# Mutations in a minibinder against CcmA

The target is the cell shape determination protein CcmA from Bacillota, or possibly a single domain of it. Its binding site is a surface of β-strands and connecting loops, which a 76-residue minibinder covers with its second and third helices and neighbouring loops.

Target sequence: MSVRTITEDTVIDNICYDDLIVTSGANVTLKGTLYGNVDVKDNSHFQLNGIMRGNLFVSGSATAEITGSIFADEILDSGRLTIYGLVTSKSGPYHANMRPGAYVNMILH

Starting binder sequence: MSEDDRRFYERAKSAAERAQRILDEGGDRMAYALETLIDVAREFMRQLEEGKLTPRSGENAANALESALEILEEAA

The predicted pose of the binder on its target:
Amino acid sequence: MSVRTITEDTVIDNICYDDLIVTSGANVTLKGTLYGNVDVKDNSHFQLNGIMRGNLFVSGSATAEITGSIFADEILDSGRLTIYGLVTSKSGPYHANMRPGAYVNMILH
Amino acid sequence: MSEDDRRFYERAKSAAERAQRILDEGGDRMAYALETLIDVAREFMRQLEEGKLTPRSGENAANALESALEILEEAA
């Protein structure tokens, strides 16, 4: 597993086994399946329409939207994260830091 | 369970069955990805049974599951 730094607008529509660093204002859309962590920073946007297994970190100047499904042990949102999809953990309930404006209809405590 | 939730449930079940068939036939190349998709589908079915999803989130989750499965099927 490697780290992929993405600095320009990108659509990922296949199977990705990398950790992602989304930066430099890039807009990244994931339509396929991702096995790795995602760190969204520097005024960038991460759009999850597919399925992700890994942790999601959204920095204070960044945004993310989840319309698909995420299996995560940890979601840290210091920016603006909006969830319209499924949020879950394979080994049980998960805990996330959520901000005003996030829309969650999953099991959260 | 609403009629929409019942349809989402059947879509999730179908996706899980299709993914399991590929996993049984293809073996190791995409095993982790297919197992993850099956796990997501079964959790989606469980949350539907518990009435925990809005119609918007249900439709979004079903669409994402099917789209991810189609990518895996094309790769298989």
């Amino acid at each position: 597993m490697s780290v992929r730094t993405i600095t320009e607008d990108t659509v990922i529509d296949n199977i990705c086994y990398d950790d992602l660093i989304v930066t430099s204002g890039a807009n990244v859309t994931l339509k396929g399946t991702l096995y790795g962590n995602v760190d969204v920073k520097d005024n960038s946007h991460f759009q999850l329409n597919g399925i992700m297994r890994g942790n999601l970190f959204v920095s204070g100047s960044a945004t993310a939207e989840i319309t698909g499904s995420i299996f995560a042990d940890e979601i840290l949102d210091s920016g603006r994260l909006t969830i319209y999809g499924l949020v879950t953990s394979k080994s049980g309930p998960y805990h996330a830091n959520m901000r005003p404006g996030a829309y969650v209809n999953m099991i959260l405590h | 369970m609403s009629e929409d939730d019942r349809r989402f449930y059947e879509r999730a079940k179908s996706a899980a069955e299709r993914a399991q068939r590929i996993l049984d036939e293809g073996g190791d190349r995409m095993a982790y990805a297919l197992e993850t998709l099956i796990d997501v589908a079964r959790e989606f079915m469980r949350q539907l049974e518990e009435g925990k999803l809005t119609p918007r989130s249900g439709e979004n989750a079903a669409n994402a599951l099917e789209s991810a499965l189609e990518i895996l099927e094309e790769a298989a």

All structures and effects described here are computed predictions, with no laboratory measurement behind them. Each mutant is made from and compared with the reference, meaning the best design up to that point.

## Leu72Phe

Leu72, in binder helix 3, rests against target Ile15. Phenylalanine is predicted to be tolerated, with essentially no change in binding. The mutant cannot be placed reliably on the target, so the ring's contacts are unknown. The starting design remains the reference.

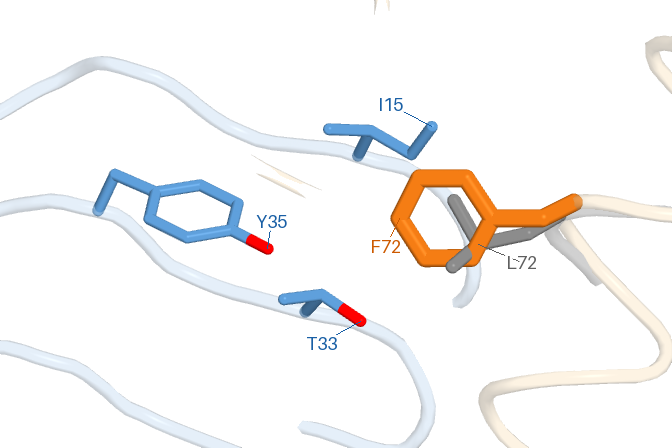
Leu72Phe near target Ile15, Thr33 and Tyr35, with the old side chain in gray, the new one in orange and target residues in blue. In every panel, a dashed line is a polar contact in that particular model; the text goes by what most predictions agree on, which may be fewer bonds.

## Met30Ile/Arg46Pro

Binder loop residue Met30 also touches target Ile15, while Arg46 in helix 2 has no stable contact. Computed binding goes down, and the binder's position becomes uncertain. Proline may disrupt the helix, although its effect cannot be separated from that of Met30Ile.

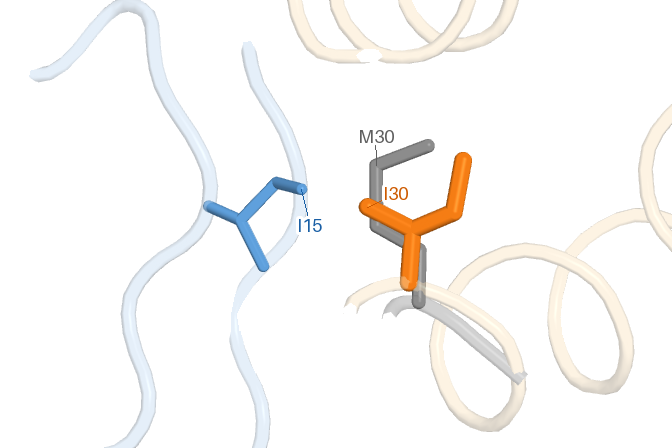
Met30Ile beside target Ile15, with the mutant overlaid on the reference pose.

## Ala33Leu/Leu72Met

Ala33 in binder helix 2 lies against target Tyr35 and hydrogen-bonds to it through the backbone; Leu72 meets target Ile15. The double mutant is predicted to bind worse. No dependable arrangement of the complex emerges, leaving the cause open.

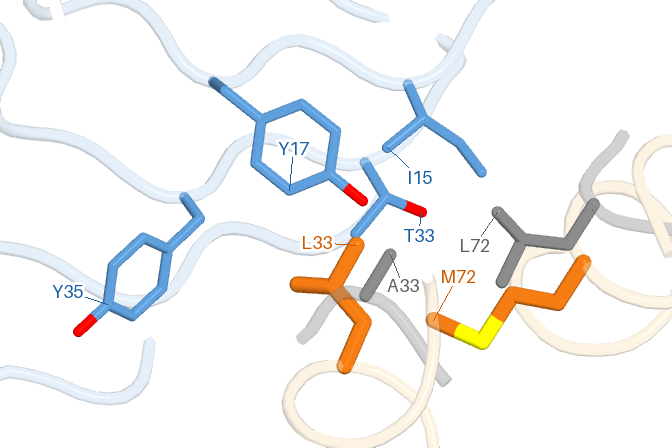
Ala33Leu/Leu72Met with target Ile15, Tyr17, Thr33 and Tyr35.

## Leu65Tyr/Ile71Val

In binder helix 3, Leu65 grazes target Ile51, and Ile71 contacts target Asp13 and Asn14. By the model, this mutant is less likely to bind. Its placement is unresolved, but tyrosine might crowd its surroundings, or the shorter valine might lose reach.

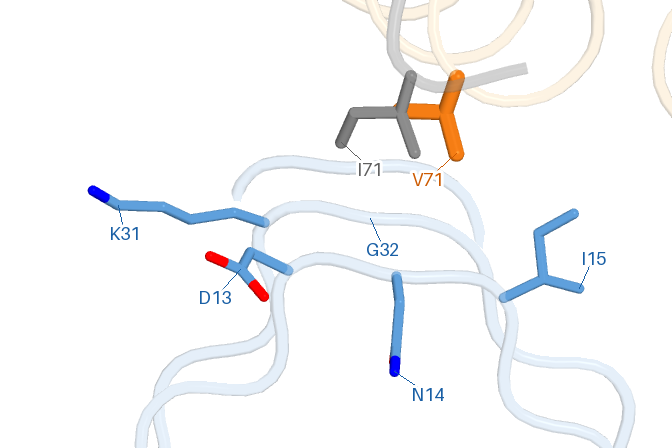
Ile71Val near target Asp13, Asn14 and Ile15.

## Glu43Asp

Glu43 extends from binder helix 2 to target Thr88. With aspartate, the modelled interaction gets weaker, and no contacts can be assigned with confidence. Since the charge is conserved, the shorter side chain or aspartate's lower helix propensity is a plausible cause.

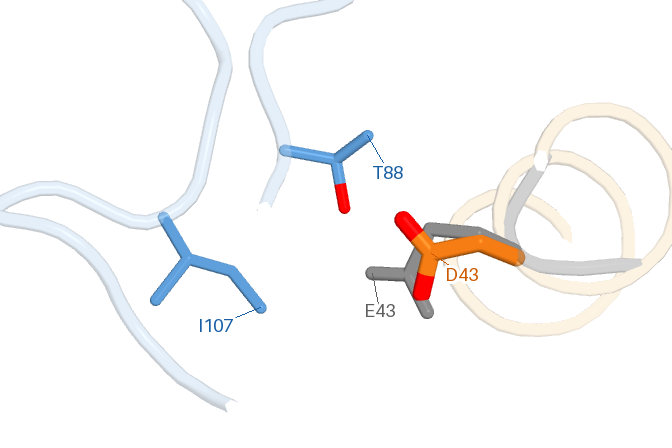
Glu43Asp overlaid on the reference pose, near target Thr88 and Ile107.

## Ala33Glu/Gln47Val

Both mutations fall in binder helix 2, where Ala33 contacts target Tyr35 and Gln47 contacts target Leu86. Computed binding goes up sharply, and this mutant becomes the reference.

Glu33 lies against target Tyr17 and Tyr35 and hydrogen-bonds to Tyr17, while Val47 meets target Tyr103. Binder Glu43 loses target Thr88, and binder Ile71 loses target Asp13. Engaging tyrosines near both ends of the helix probably outweighs these losses, though neither mutation can be credited alone.

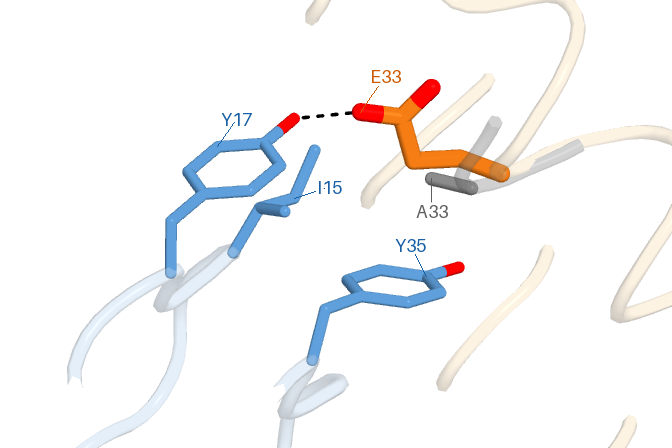
Ala33Glu with target Ile15, Tyr17 and Tyr35.

## Asn60Gln/Ala64Leu

In binder helix 3, Asn60 touches target Thr67 and hydrogen-bonds to the backbone of target Tyr84, while Ala64 sits over target Gly50 and Gly68. Enlarging both is predicted to be damaging.

Leu64 additionally reaches target Ile51, but Gln60 has no lasting contact. Binder Arg56 and Ser57 lose their interactions with target Tyr84, and binder Ala68 parts from target Ile51. The larger side chains may prop the helix away from the surface.

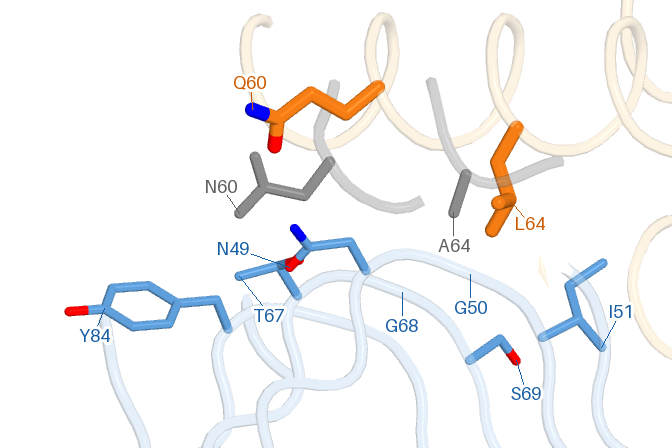
Asn60Gln/Ala64Leu near target Gly50, Ile51, Thr67, Gly68 and Tyr84.

## Val40Ala

Val40, midway along binder helix 2, nestles against target Ile51 and Phe71. The alanine mutant is predicted to bind far worse. Ala40 retains target Phe71 but no longer reaches Ile51, suggesting that this hydrophobic patch needs more than a methyl group to cover it.

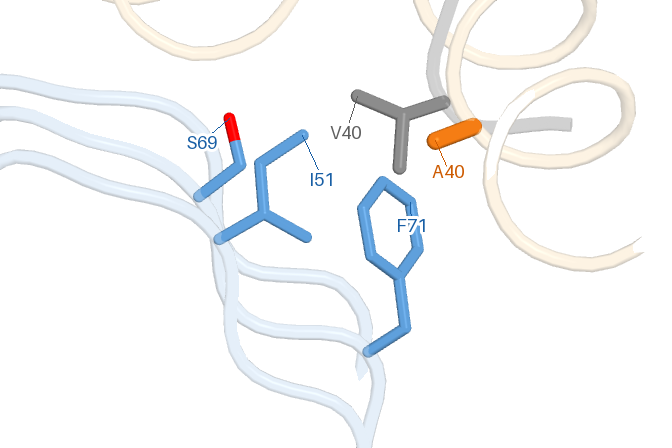
Val40Ala with target Ile51, Ser69 and Phe71.

## Arg46Lys/Arg56Gly

Binder Arg46 in helix 2 brushes target Tyr103 and Asn105, and Arg56 in helix 3 leans on target Tyr84. The modelled interaction gets weaker. Neither replacement holds a contact, although binder Leu65 gains one with target Ile51. The lost arginine contacts and glycine's tendency to loosen helices could both contribute.

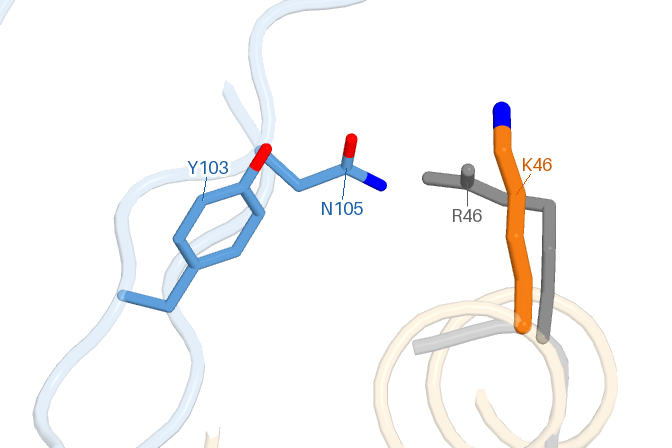
Arg46Lys beside target Tyr103 and Asn105.

## Glu33Ala/Leu53Ile

Binder Glu33 engages target Tyr17 and Tyr35, whereas loop residue Leu53 only skims target Gly101 and Tyr103. This pair leaves the design much less likely to bind, by the model, and its position on the target is unclear. Removing the hydrogen bond to target Tyr17 is a likely factor, but the loop mutation may also matter.

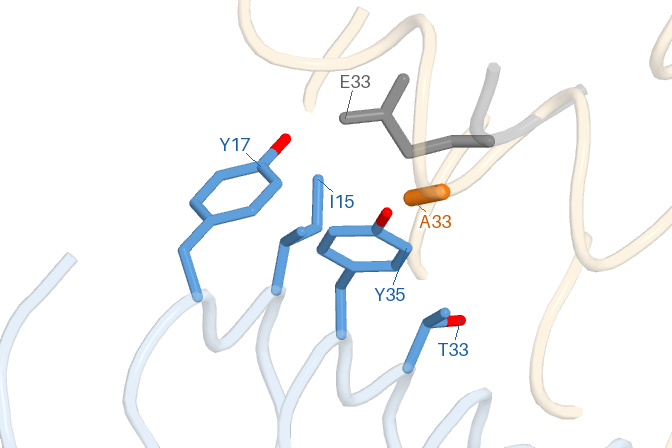
Glu33Ala with target Ile15, Tyr17, Thr33 and Tyr35.

## Thr54Pro

Thr54, in the loop between binder helices 2 and 3, touches target Gly101. Computed binding goes down with proline, which contacts target Tyr103 instead. Binder Glu43 regains target Thr88, but binder Val40 loses target Phe71, so a stiffer loop may alter how helix 2 sits.

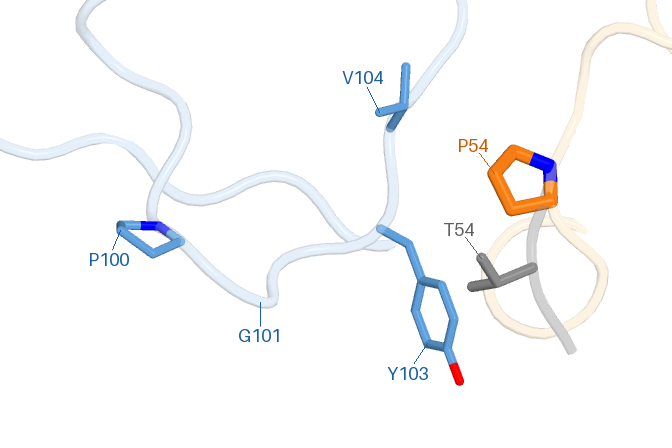
Thr54Pro near target Pro100, Gly101 and Tyr103.

## Phe44Met/Ala64Val

Phe44 in binder helix 2 rests on target Leu86, and Ala64 faces target Gly50 and Gly68. Together the mutations are predicted to be damaging. Met44 hardly reaches target Leu86, Val64 trades target Gly68 for Ile51, and binder Val40 loses target Phe71. Either reduced hydrophobic contact or crowding under helix 3 could be responsible.

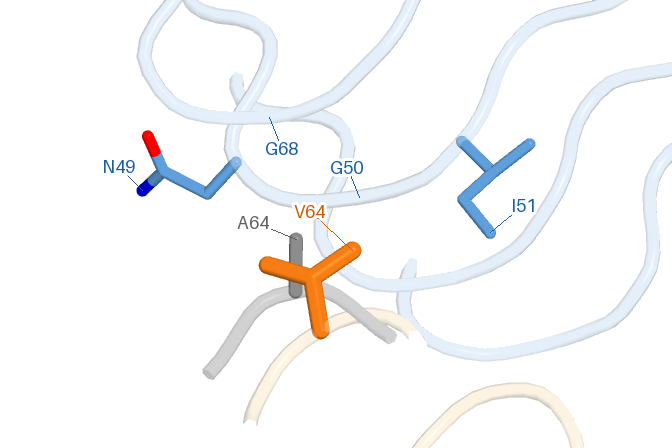
Ala64Val with target Asn49, Gly50, Ile51 and Gly68.

## Asn60Ala/Ala61Ile

Binder Asn60 contacts target Thr67 and the Tyr84 backbone; its helix 3 neighbour Ala61 makes only marginal contact with target Thr67, Ser69 and Leu86. The mutant is predicted to bind better and is carried forward as the reference.

Ile61 fits against target Gly68 and Ser69, and binder Ala64 and Leu65 gain target Ile51. Ala60 gives up the hydrogen bond, while binder Arg56 and Ala68 lose target Tyr84 and Ile51, respectively. Added nonpolar contact and alanine's preference for helices may together compensate.

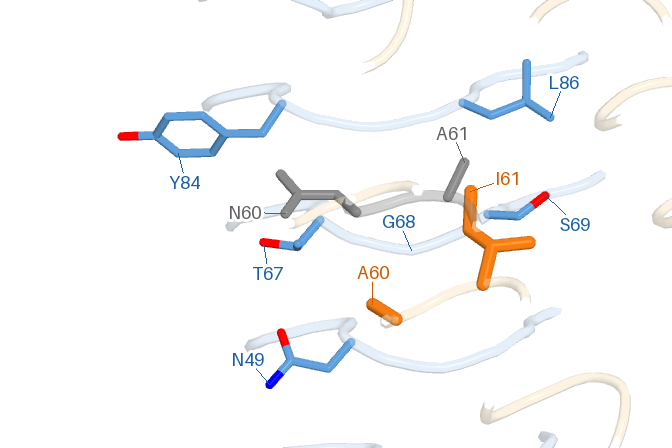
Asn60Ala/Ala61Ile near target Thr67, Gly68, Ser69 and Tyr84.

## Glu33Ala/Ala64Ser

In the new reference, binder Glu33 hydrogen-bonds to target Tyr17 and, through its backbone, to Tyr35; Ala64 touches target Gly50 and Ile51. Computed binding falls steeply with this pair.

The binder shifts on the target. Ala33 keeps the backbone bond but exchanges target Tyr17 for Ile15 and Thr33, and Ser64 makes only glancing contacts. Binder Met30, Leu37 and Val40 gain contacts, while binder Tyr32, Lys52 and Ile61 lose some. The result again suggests an anchoring role for Glu33, although the polar serine may share the cost.

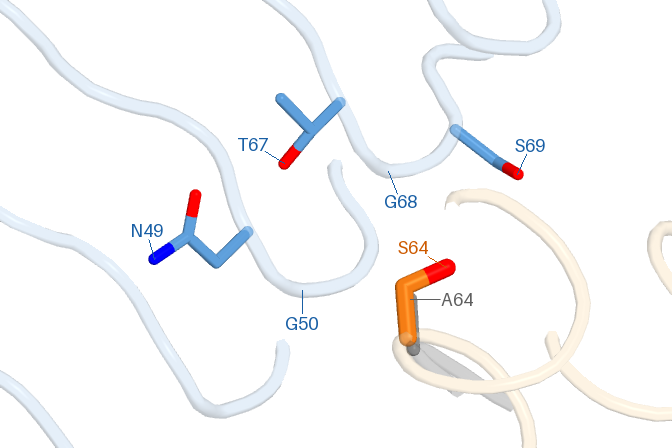
Ala64Ser near target Asn49, Gly50 and Gly68, with the reference binder overlaid on the new pose.

## Glu33Leu/Val40Asn

Along binder helix 2, Glu33 meets target Tyr17 and Tyr35, and Val40 covers target Ile51 and Phe71. The modelled interaction gets much weaker, with no trustworthy placement of the binder. Both changes are plausible causes: leucine's side chain cannot hydrogen-bond, and asparagine brings an amide to a hydrophobic patch.

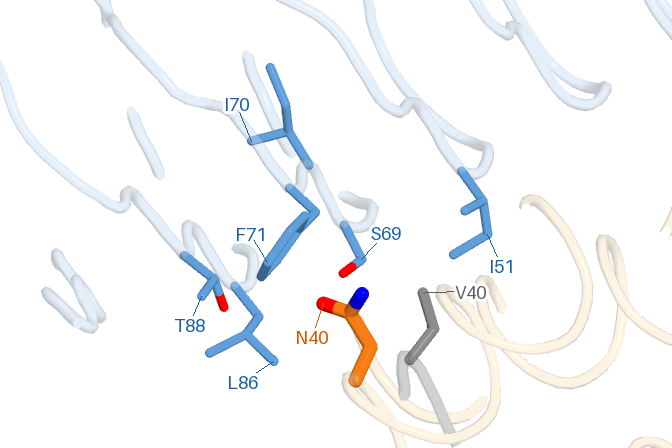
Val40Asn near target Ile51, Ser69 and Phe71.

## Leu37Phe

Leu37 in binder helix 2 lies just within reach of target Tyr35 and Ile51. Phenylalanine makes binding less likely, by the model.

Phe37 presses on target Ile51, and binder Tyr32, Glu50 and Thr54 gain interactions with target Arg53, Tyr103 and Pro100, respectively. However, binder Ile61 loses target Gly68, and binder Ala64 loses target Ile51. This mixed exchange does not clearly explain the result.

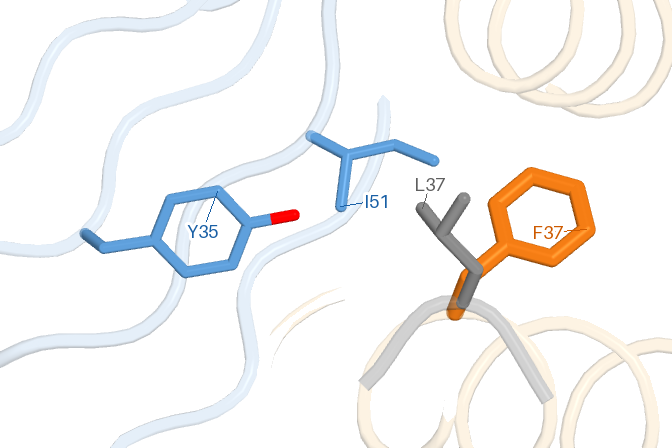
Leu37Phe beside target Tyr35 and Ile51.

## Asp39Glu/Ala64Val

Asp39 in binder helix 2 touches target Phe71, and Ala64 lies over target Gly50 and Ile51. The combination is predicted to be severely damaging.

Both replacements keep those contacts, and Glu39 even adds a salt bridge to target Arg53. Binder Thr54 and Ser57 gain target Pro100 and Gly101, while binder Ile61 and Leu65 lose target Gly68 and Ile51. Crowding by Val64 is possible, but the contacts do not account for so large a drop.

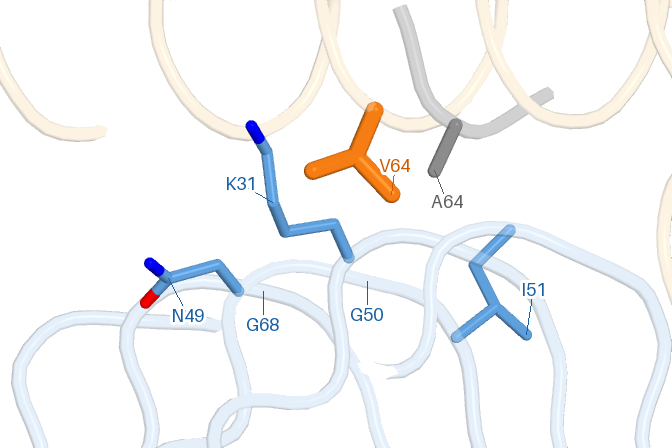
Ala64Val near target Asn49, Gly50, Ile51 and Gly68.

## Ala68Val

Ala68 in binder helix 3 makes only faint contact with target Ile15 and Thr33. With valine, the design is predicted to bind far better and becomes the reference.

Val68 settles against target Thr33 and Ile51, probably filling space that alanine leaves open. Binder Glu50 gains a hydrogen bond to target Tyr103, and binder Val40 and Thr54 reach target Ser69 and Pro100. Binder Ile61 loses target Gly68, and binder Ala64 and Leu65 lose target Ile51, so those contacts appear dispensable here.

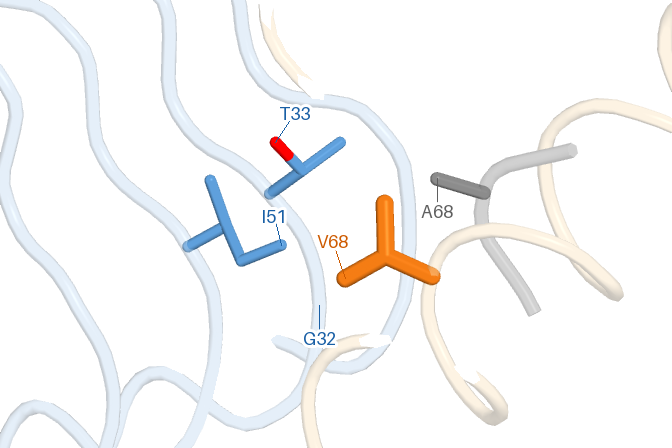
Ala68Val with target Gly32, Thr33 and Ile51.

## The resulting design

The best design overall carries Ala33Glu/Gln47Val/Asn60Ala/Ala61Ile/Ala68Val. It is predicted to bind far better than the starting design, and its interface is modelled with confidence.

Final binder sequence: MSEDDRRFYERAKSAAERAQRILDEGGDRMAYELETLIDVAREFMRVLEEGKLTPRSGEAIANALESVLEILEEAA

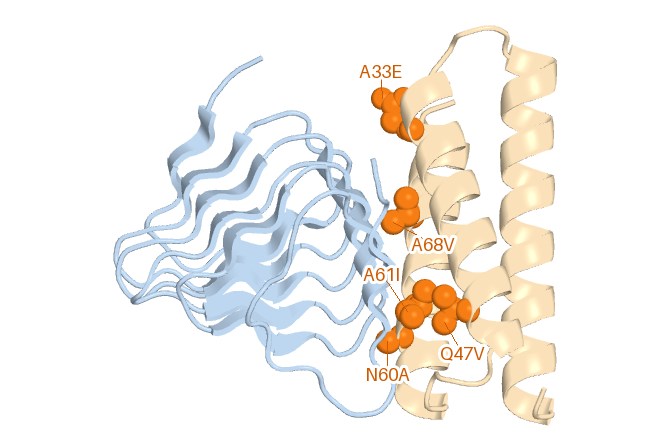
The final complex, with the target in pale blue, the binder in pale orange and side chains that differ from the start as orange spheres.

## What CcmA wants from a binder

The predictions favor medium-sized hydrophobic side chains around target Ile51. Binder Val40 and Val68 have the clearest support, since each gives much better computed binding than alanine when changed alone.

They also favor engaging the tyrosines at either end of the site, with binder Glu33 hydrogen-bonding to target Tyr17 and lying against Tyr35, and binder Val47 meeting target Tyr103. Along helix 3, the preferred pattern is a small Ala60, a larger nonpolar Ile61 (finally against target Gly85 and Leu86), and a small Ala64 over target Gly50. These preferences rest on double mutants, so individual contributions are less certain.

Polar interactions complete the modelled interface. Binder Thr36 and Asp39 pair with target Arg53, binder Glu43 with target Asn105, binder Glu50 with target Tyr103, and binder Ser57 with the backbone of target Tyr84 and Gly101.

On the binder, the predictions disfavor shortening Val40 or Glu43, phenylalanine at position 37 and proline at position 54. Computed binding also falls in every double mutant that replaces Glu33 or Ala64, or that puts proline or glycine into an interface helix. A new salt bridge or hydrogen bond does not ensure a predicted gain; what seems favored is a side chain that fills the available space while letting both helices lie close to the target.